# Minibinder replacements against a Vulcanisaeta electron transfer flavoprotein

The target was an electron transfer flavoprotein subunit alpha/FixB family protein from Vulcanisaeta.

Target sequence, possibly a single domain: MSEWRGISVFIEQDNGELEGASLEVLTRAGELGRKFNEDVLGILLGHELKNIAKESSQYGADKLIVVNHPDLRHYNSDAYTEVMAYLINKYRPRYLLLPATRNSRDLAGRLAVRFRLV

Starting binder: MVRVIEIDEEEAKEILKNADFSSEDGEFEVRYDPEEKDEILDAFWEVFKKREEELGKKGVIVYVLEFKDGGLHVSFMVAKELRKLLE

All structures and binding effects described here were computed, and none was measured.

## E36G

E36G, in the binder's second helix, was predicted to leave the complex about as stable as before. The glutamate had only grazed target Val113 and Arg116, and glycine made no lasting contact, so there was probably little to lose. The starting binder remained the working design.

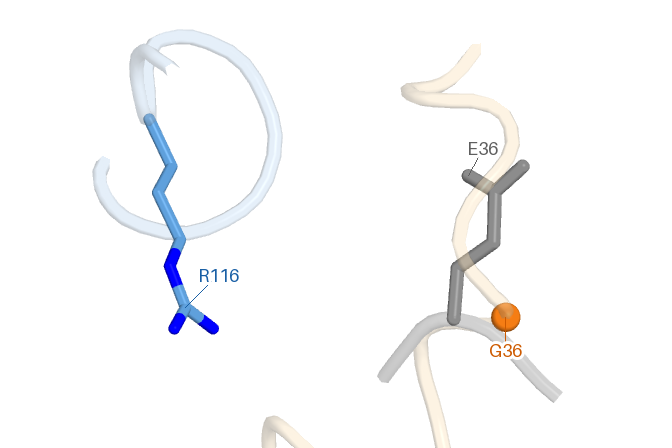
E36G beside target Arg116, with the old side chain gray, the new residue orange and the target blue. Here and below, any dashes link polar atoms that lie close in one sampled model; a bond that most other predictions lack is treated as absent in the text.

## R31K

The loop replacement R31K made no appreciable difference to predicted stability and was not kept. It preserved the positive charge, and neither side chain engaged the target steadily in these models.

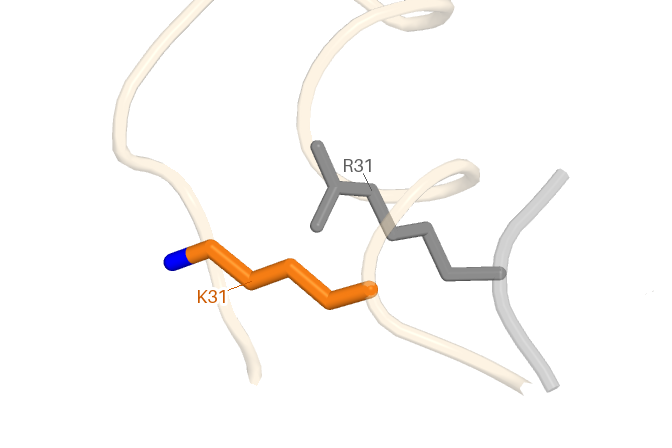
R31K, with the old binder laid onto the new pose and no target residue near enough to draw.

## G70I

G70I was predicted to destabilize the complex and was dropped. The binder's loop glycine had lightly touched target Val118. The variant could not be placed reliably, so contacts offered no explanation, though the loop may have needed a backbone shape that branched isoleucine resists.

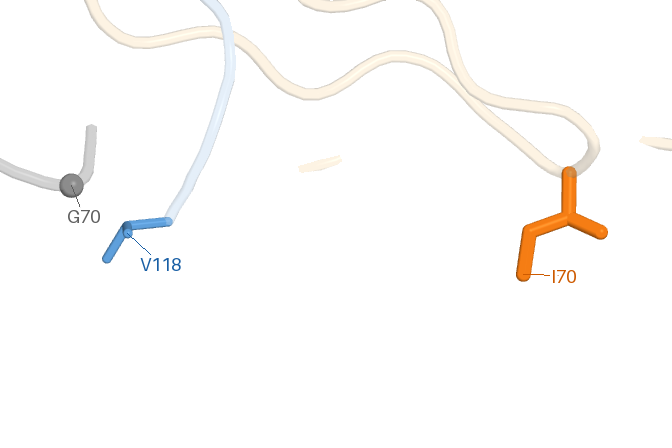
G70I near target Val118, with the variant laid onto the earlier pose.

## V2P+A79L+L86Y

Together, V2P+A79L+L86Y were predicted to stabilize the complex, and this variant became the working design. In the binder's loops, Pro2 added target Ala61 and Asp62 to valine's contacts, while Leu79 reached beyond target Glu24 to Val25 and Arg28. In the third helix, binder Tyr86 kept target Phe36 and Tyr95 but exchanged Leu32 for Ile7 and Glu38.

Fuller coverage of the surface plausibly outweighed contacts lost by binder Val60 and Leu85, but no replacement could be credited alone.

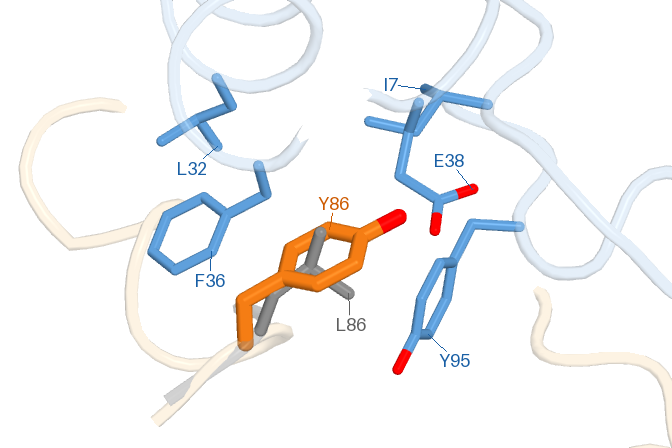
L86Y among target Ile7, Leu32, Phe36, Glu38 and Tyr95.

## M1H+L65M+R83W

Predicted stability held level with M1H+L65M+R83W, which was set aside. On the binder's second strand, Met65 gained target Ala108 and Ala112, but binder Tyr63 lost its Ala108 contact, suggesting that packing was merely redistributed. Binder His1 stayed peripheral, and Trp83 removed a positive charge near target Arg28 while making little contact.

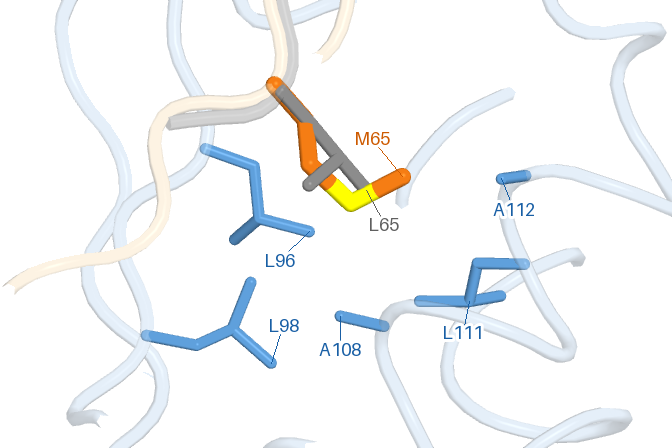
L65M with target Leu96, Leu98, Ala108, Leu111 and Ala112.

## Y63F

Y63F was predicted to stabilize the complex greatly and entered the working design. This second-strand residue kept its backbone hydrogen bond to target Leu98 and its contacts with Ala100, Arg105 and Ala108. It gave up contact with target Pro99 and a hydrogen bond to Arg105.

Burying a hydroxyl strips away its water, and that hydrogen bond may not have repaid the cost. Resettling could also have helped, since binder Ile40 and Leu41 now met target Leu117, and binder Val60 regained target Glu24.

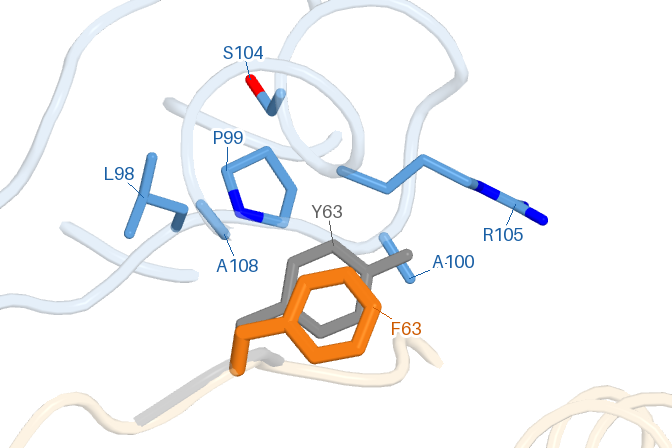
Y63F surrounded by target Leu98, Pro99, Ala100, Ser104, Arg105 and Ala108.

## L72I

L72I, on the binder's third strand, was predicted to be neutral and was not adopted. Both isomers rested against target Ala112 and Phe115 and made backbone hydrogen bonds to Arg116 and Val118, so the site apparently tolerated either branching pattern.

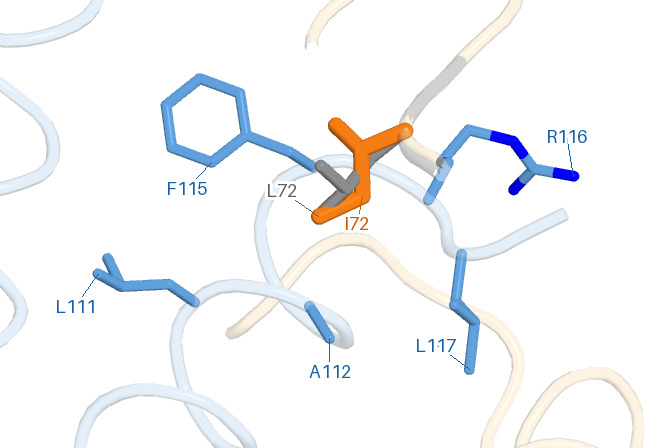
L72I near target Ala112, Phe115 and Arg116.

## L16I+I40L+R83K

With L16I+I40L+R83K, modelled stability hardly moved, and the working design stood. In the first helix, binder Ile16 lost target Leu72 and Val83. Binder Leu40 added target Val118, while binder Lys83 withdrew from target Phe36 and the like-charged Lys35. These gains and losses may have cancelled.

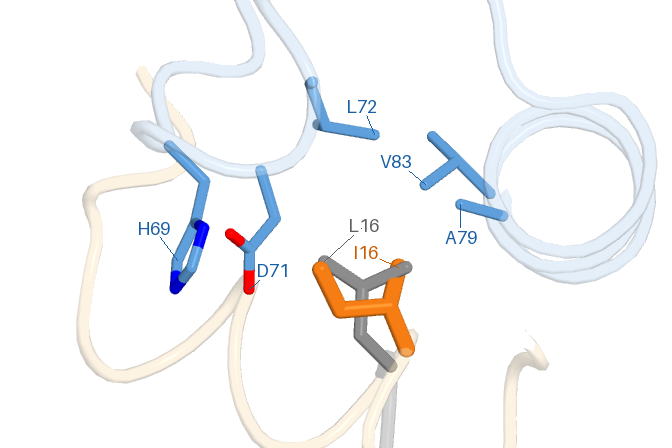
L16I with target His69, Asp71, Leu72, Ala79 and Val83.

## K68I

K68I was predicted to destabilize the complex severely and was discarded. The lysine, on the binder's second strand, had only skimmed target Trp4, and the variant had no dependable pose. Contacts did not explain so large an effect, although an exposed hydrophobe might have disturbed the binder's fold.

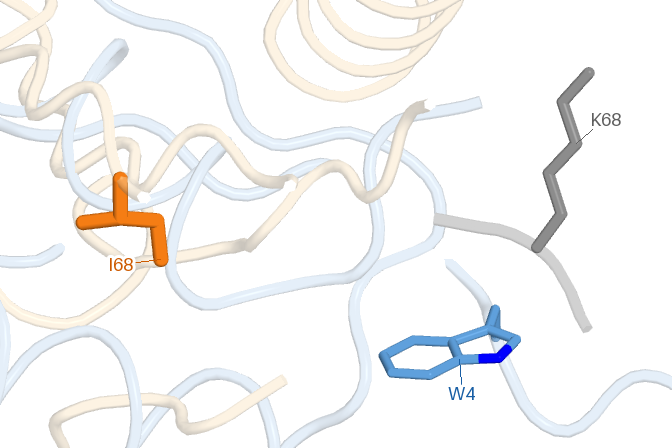
K68I beside target Trp4, with the variant superimposed on the earlier pose.

## L16V

L16V left predicted stability essentially unchanged and was not retained. The shorter side chain kept target His69 and Leu72 and gained Asp71, but no longer reached Ala79 or Val83. Leucine's full length appeared dispensable.

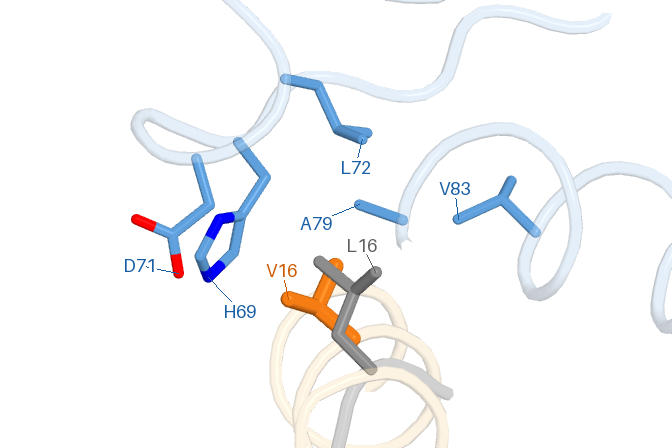
L16V with target His69, Asp71, Leu72, Ala79 and Val83.

## A19G+E27V+K37M

The combination A19G+E27V+K37M was predicted to destabilize the complex and went no further. In the second helix, binder Lys37 had donated a hydrogen bond to the backbone of target Val113, whereas methionine simply lay against Val113 and Arg116. In the binder's loops, Gly19 loosened contact with target Glu82, and position 27 stayed off the interface. The lost bond was a plausible cause, but was not isolated.

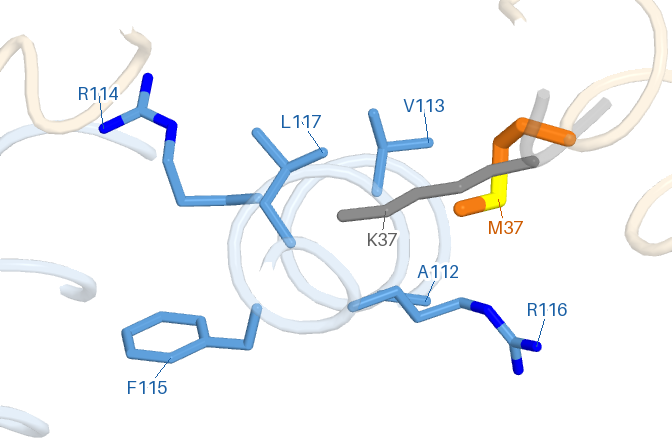
K37M along target Ala112 through Leu117.

## K37L

On its own, K37L was predicted to destabilize the complex, so lysine stayed. Like methionine, leucine touched target Val113 but could not donate the hydrogen bond, strengthening the inference that a donor mattered here. The interface also shifted: binder Ile40 and Leu41 left target Leu117, while binder Phe28 and Glu29 found new contacts.

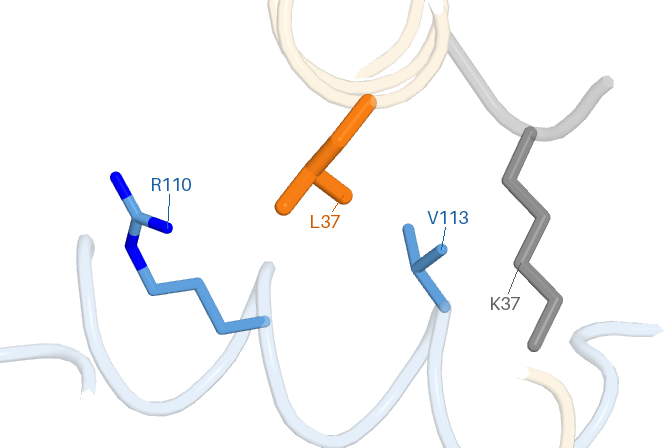
K37L near target Arg110 and Val113, with the old binder laid onto the new pose.

## L16I

L16I alone was predicted neither to stabilize nor to destabilize the complex, and leucine was retained. Isoleucine held target His69, Leu72 and Ala79 but lost Val83, again suggesting a site that accepted several aliphatic shapes.

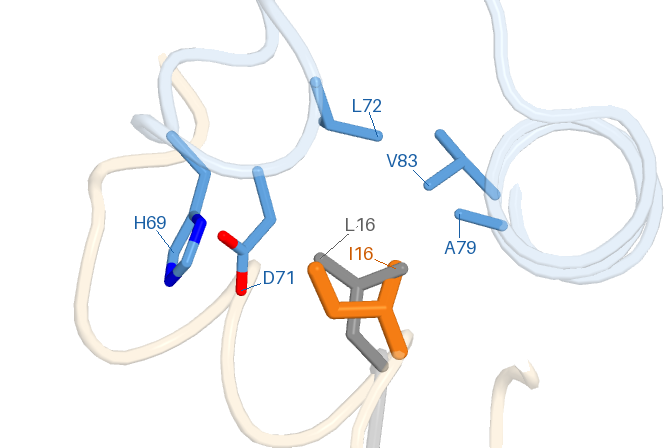
L16I beside target His69, Leu72, Ala79 and Val83.

## E52A

A destabilized complex was predicted for E52A, which was rejected. Glu52, in the binder's second helix, had formed a salt bridge with target Arg105, and alanine made no persistent contact. Losing that charge pair was the likeliest cause.

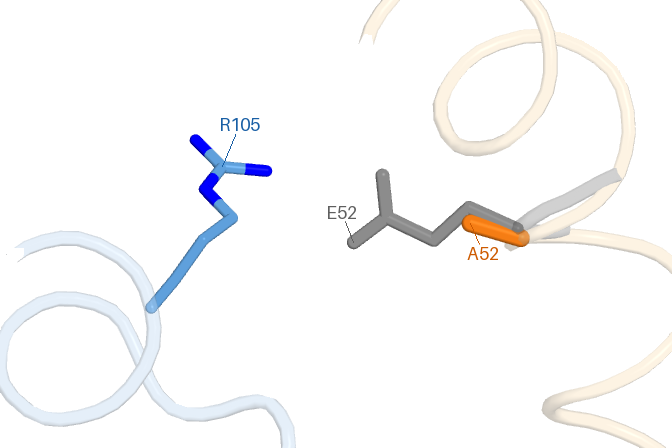
E52A opposite target Arg105.

## R3K+L16I+I40L

R3K+L16I+I40L roughly matched the working design in predicted stability and did not displace it. Binder Lys3 preserved the first strand's backbone hydrogen bonds to target Asp62 and Leu64 without arginine's close approach to the positive Lys63. Any relief may have been offset as binder Ile16 lost target Val83, and binder Leu40, Leu41 and Val74 lost target Leu117.

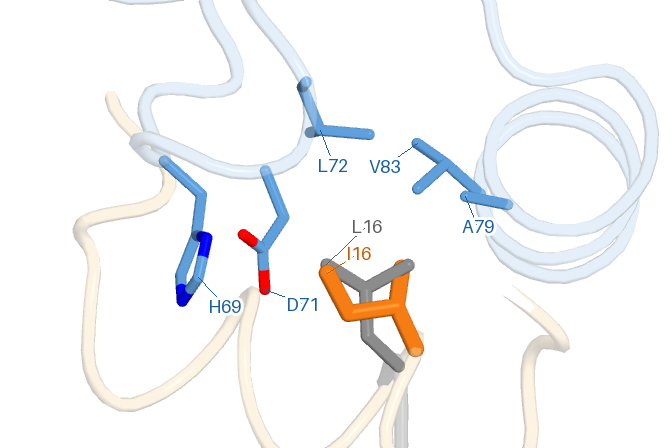
L16I amid target His69, Asp71, Leu72, Ala79 and Val83.

## F44V+V60K+F63Y

F44V+V60K+F63Y was predicted to destabilize the complex and was not carried forward. Binder Lys60 gained a salt bridge to target Glu24, and binder Val44 made only glancing contacts. Binder Tyr63 touched target Pro99 again, while binder Ile40 and Leu41 lost target Leu117. Given the earlier Y63F result, the restored hydroxyl was the leading suspect, though the other replacements could have contributed.

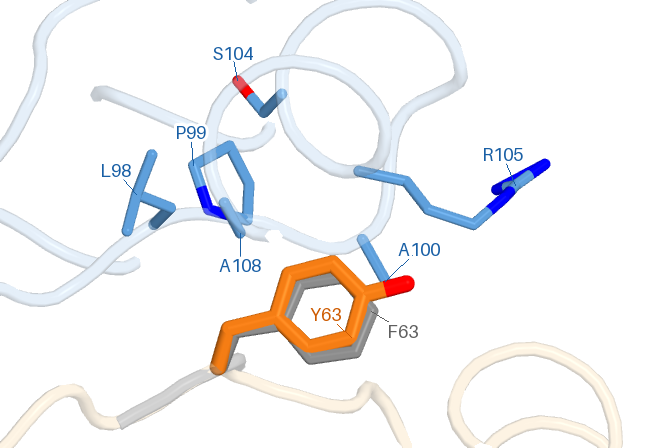
F63Y with target Leu98, Pro99, Ala100, Arg105 and Ala108.

## V64M

The prediction for V64M was a destabilized complex, so valine remained. Both residues contacted target Tyr95 and Leu97 from the second strand, but binder Leu65 lost target Leu98, and binder Arg83 lost packing against target Leu32 and Lys35. Compact, strand-favoring valine probably fitted without displacing its neighbors.

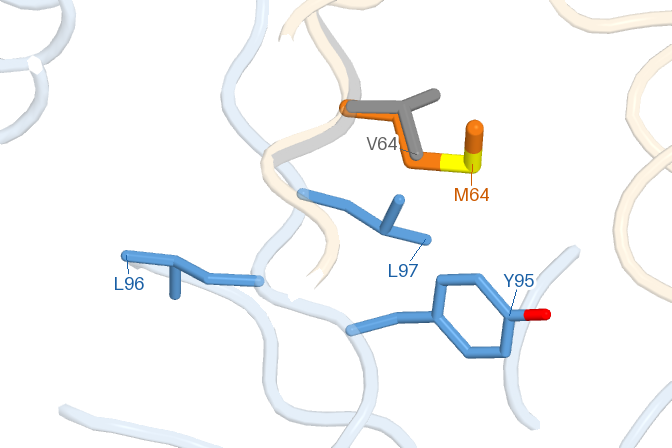
V64M against target Tyr95, Leu96 and Leu97.

## R3Y+F21Y+F63N

R3Y+F21Y+F63N was predicted to destabilize the complex sharply and was discarded. Binder Tyr3 kept the strand pairing, and binder Tyr21 added a hydrogen bond to target Asp71. Binder Asn63 bonded to the backbone of target Pro99 but lost Ala100 and Arg105. Trading a nonpolar ring for a small amide plausibly drove the decline, though it was not tested alone.

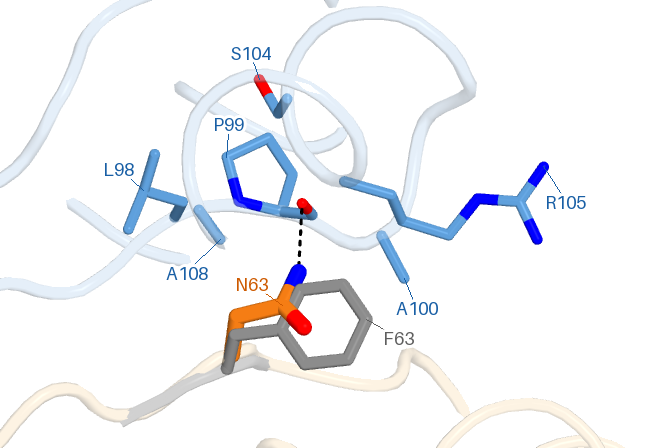
F63N among target Leu98, Pro99, Ala100, Arg105 and Ala108.

## The design carrying V2P+Y63F+A79L+L86Y

The best design combined V2P+Y63F+A79L+L86Y. It was predicted to form a far more stable complex than the starting binder, with a confidently modelled interface.

Final sequence: MPRVIEIDEEEAKEILKNADFSSEDGEFEVRYDPEEKDEILDAFWEVFKKREEELGKKGVIVFVLEFKDGGLHVSFMVLKELRKLYE

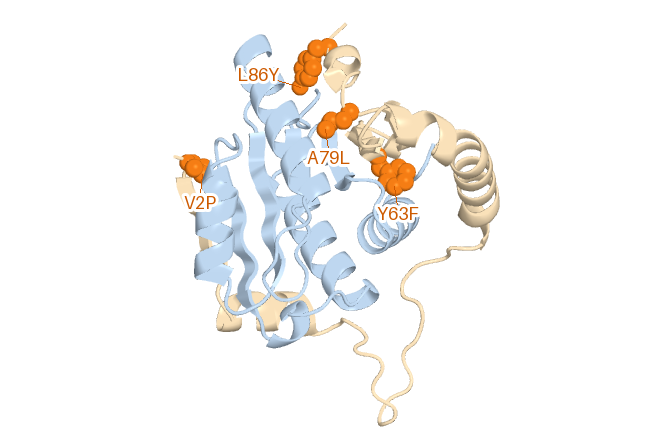
The final complex, with the target pale blue, the binder pale orange and side chains differing from the start as orange spheres.

## What this target wanted from a binder

The predictions favored a binder built around backbone pairing: its residues 3 to 9 ran along target Asp62 to Asn68, and its residues 61 to 67 along target Arg94 to Ala100. The clearest side-chain preference was a nonpolar ring, phenylalanine, at binder position 63, beside a compact valine at 64.

They also favored a hydrogen-bond donor at binder position 37 for the backbone of target Val113, and an acid at binder position 52 for target Arg105. Binder Pro2, Leu79 and Tyr86 were favored as a group, while positions 16 and 72 tolerated the aliphatic alternatives tried.

The models argued against polar groups at binder position 63, methionine at 64, and nonpolar replacements at 37 or 52. They also disfavored isoleucine in place of binder Lys68 or Gly70, even though those residues had scarcely met the target.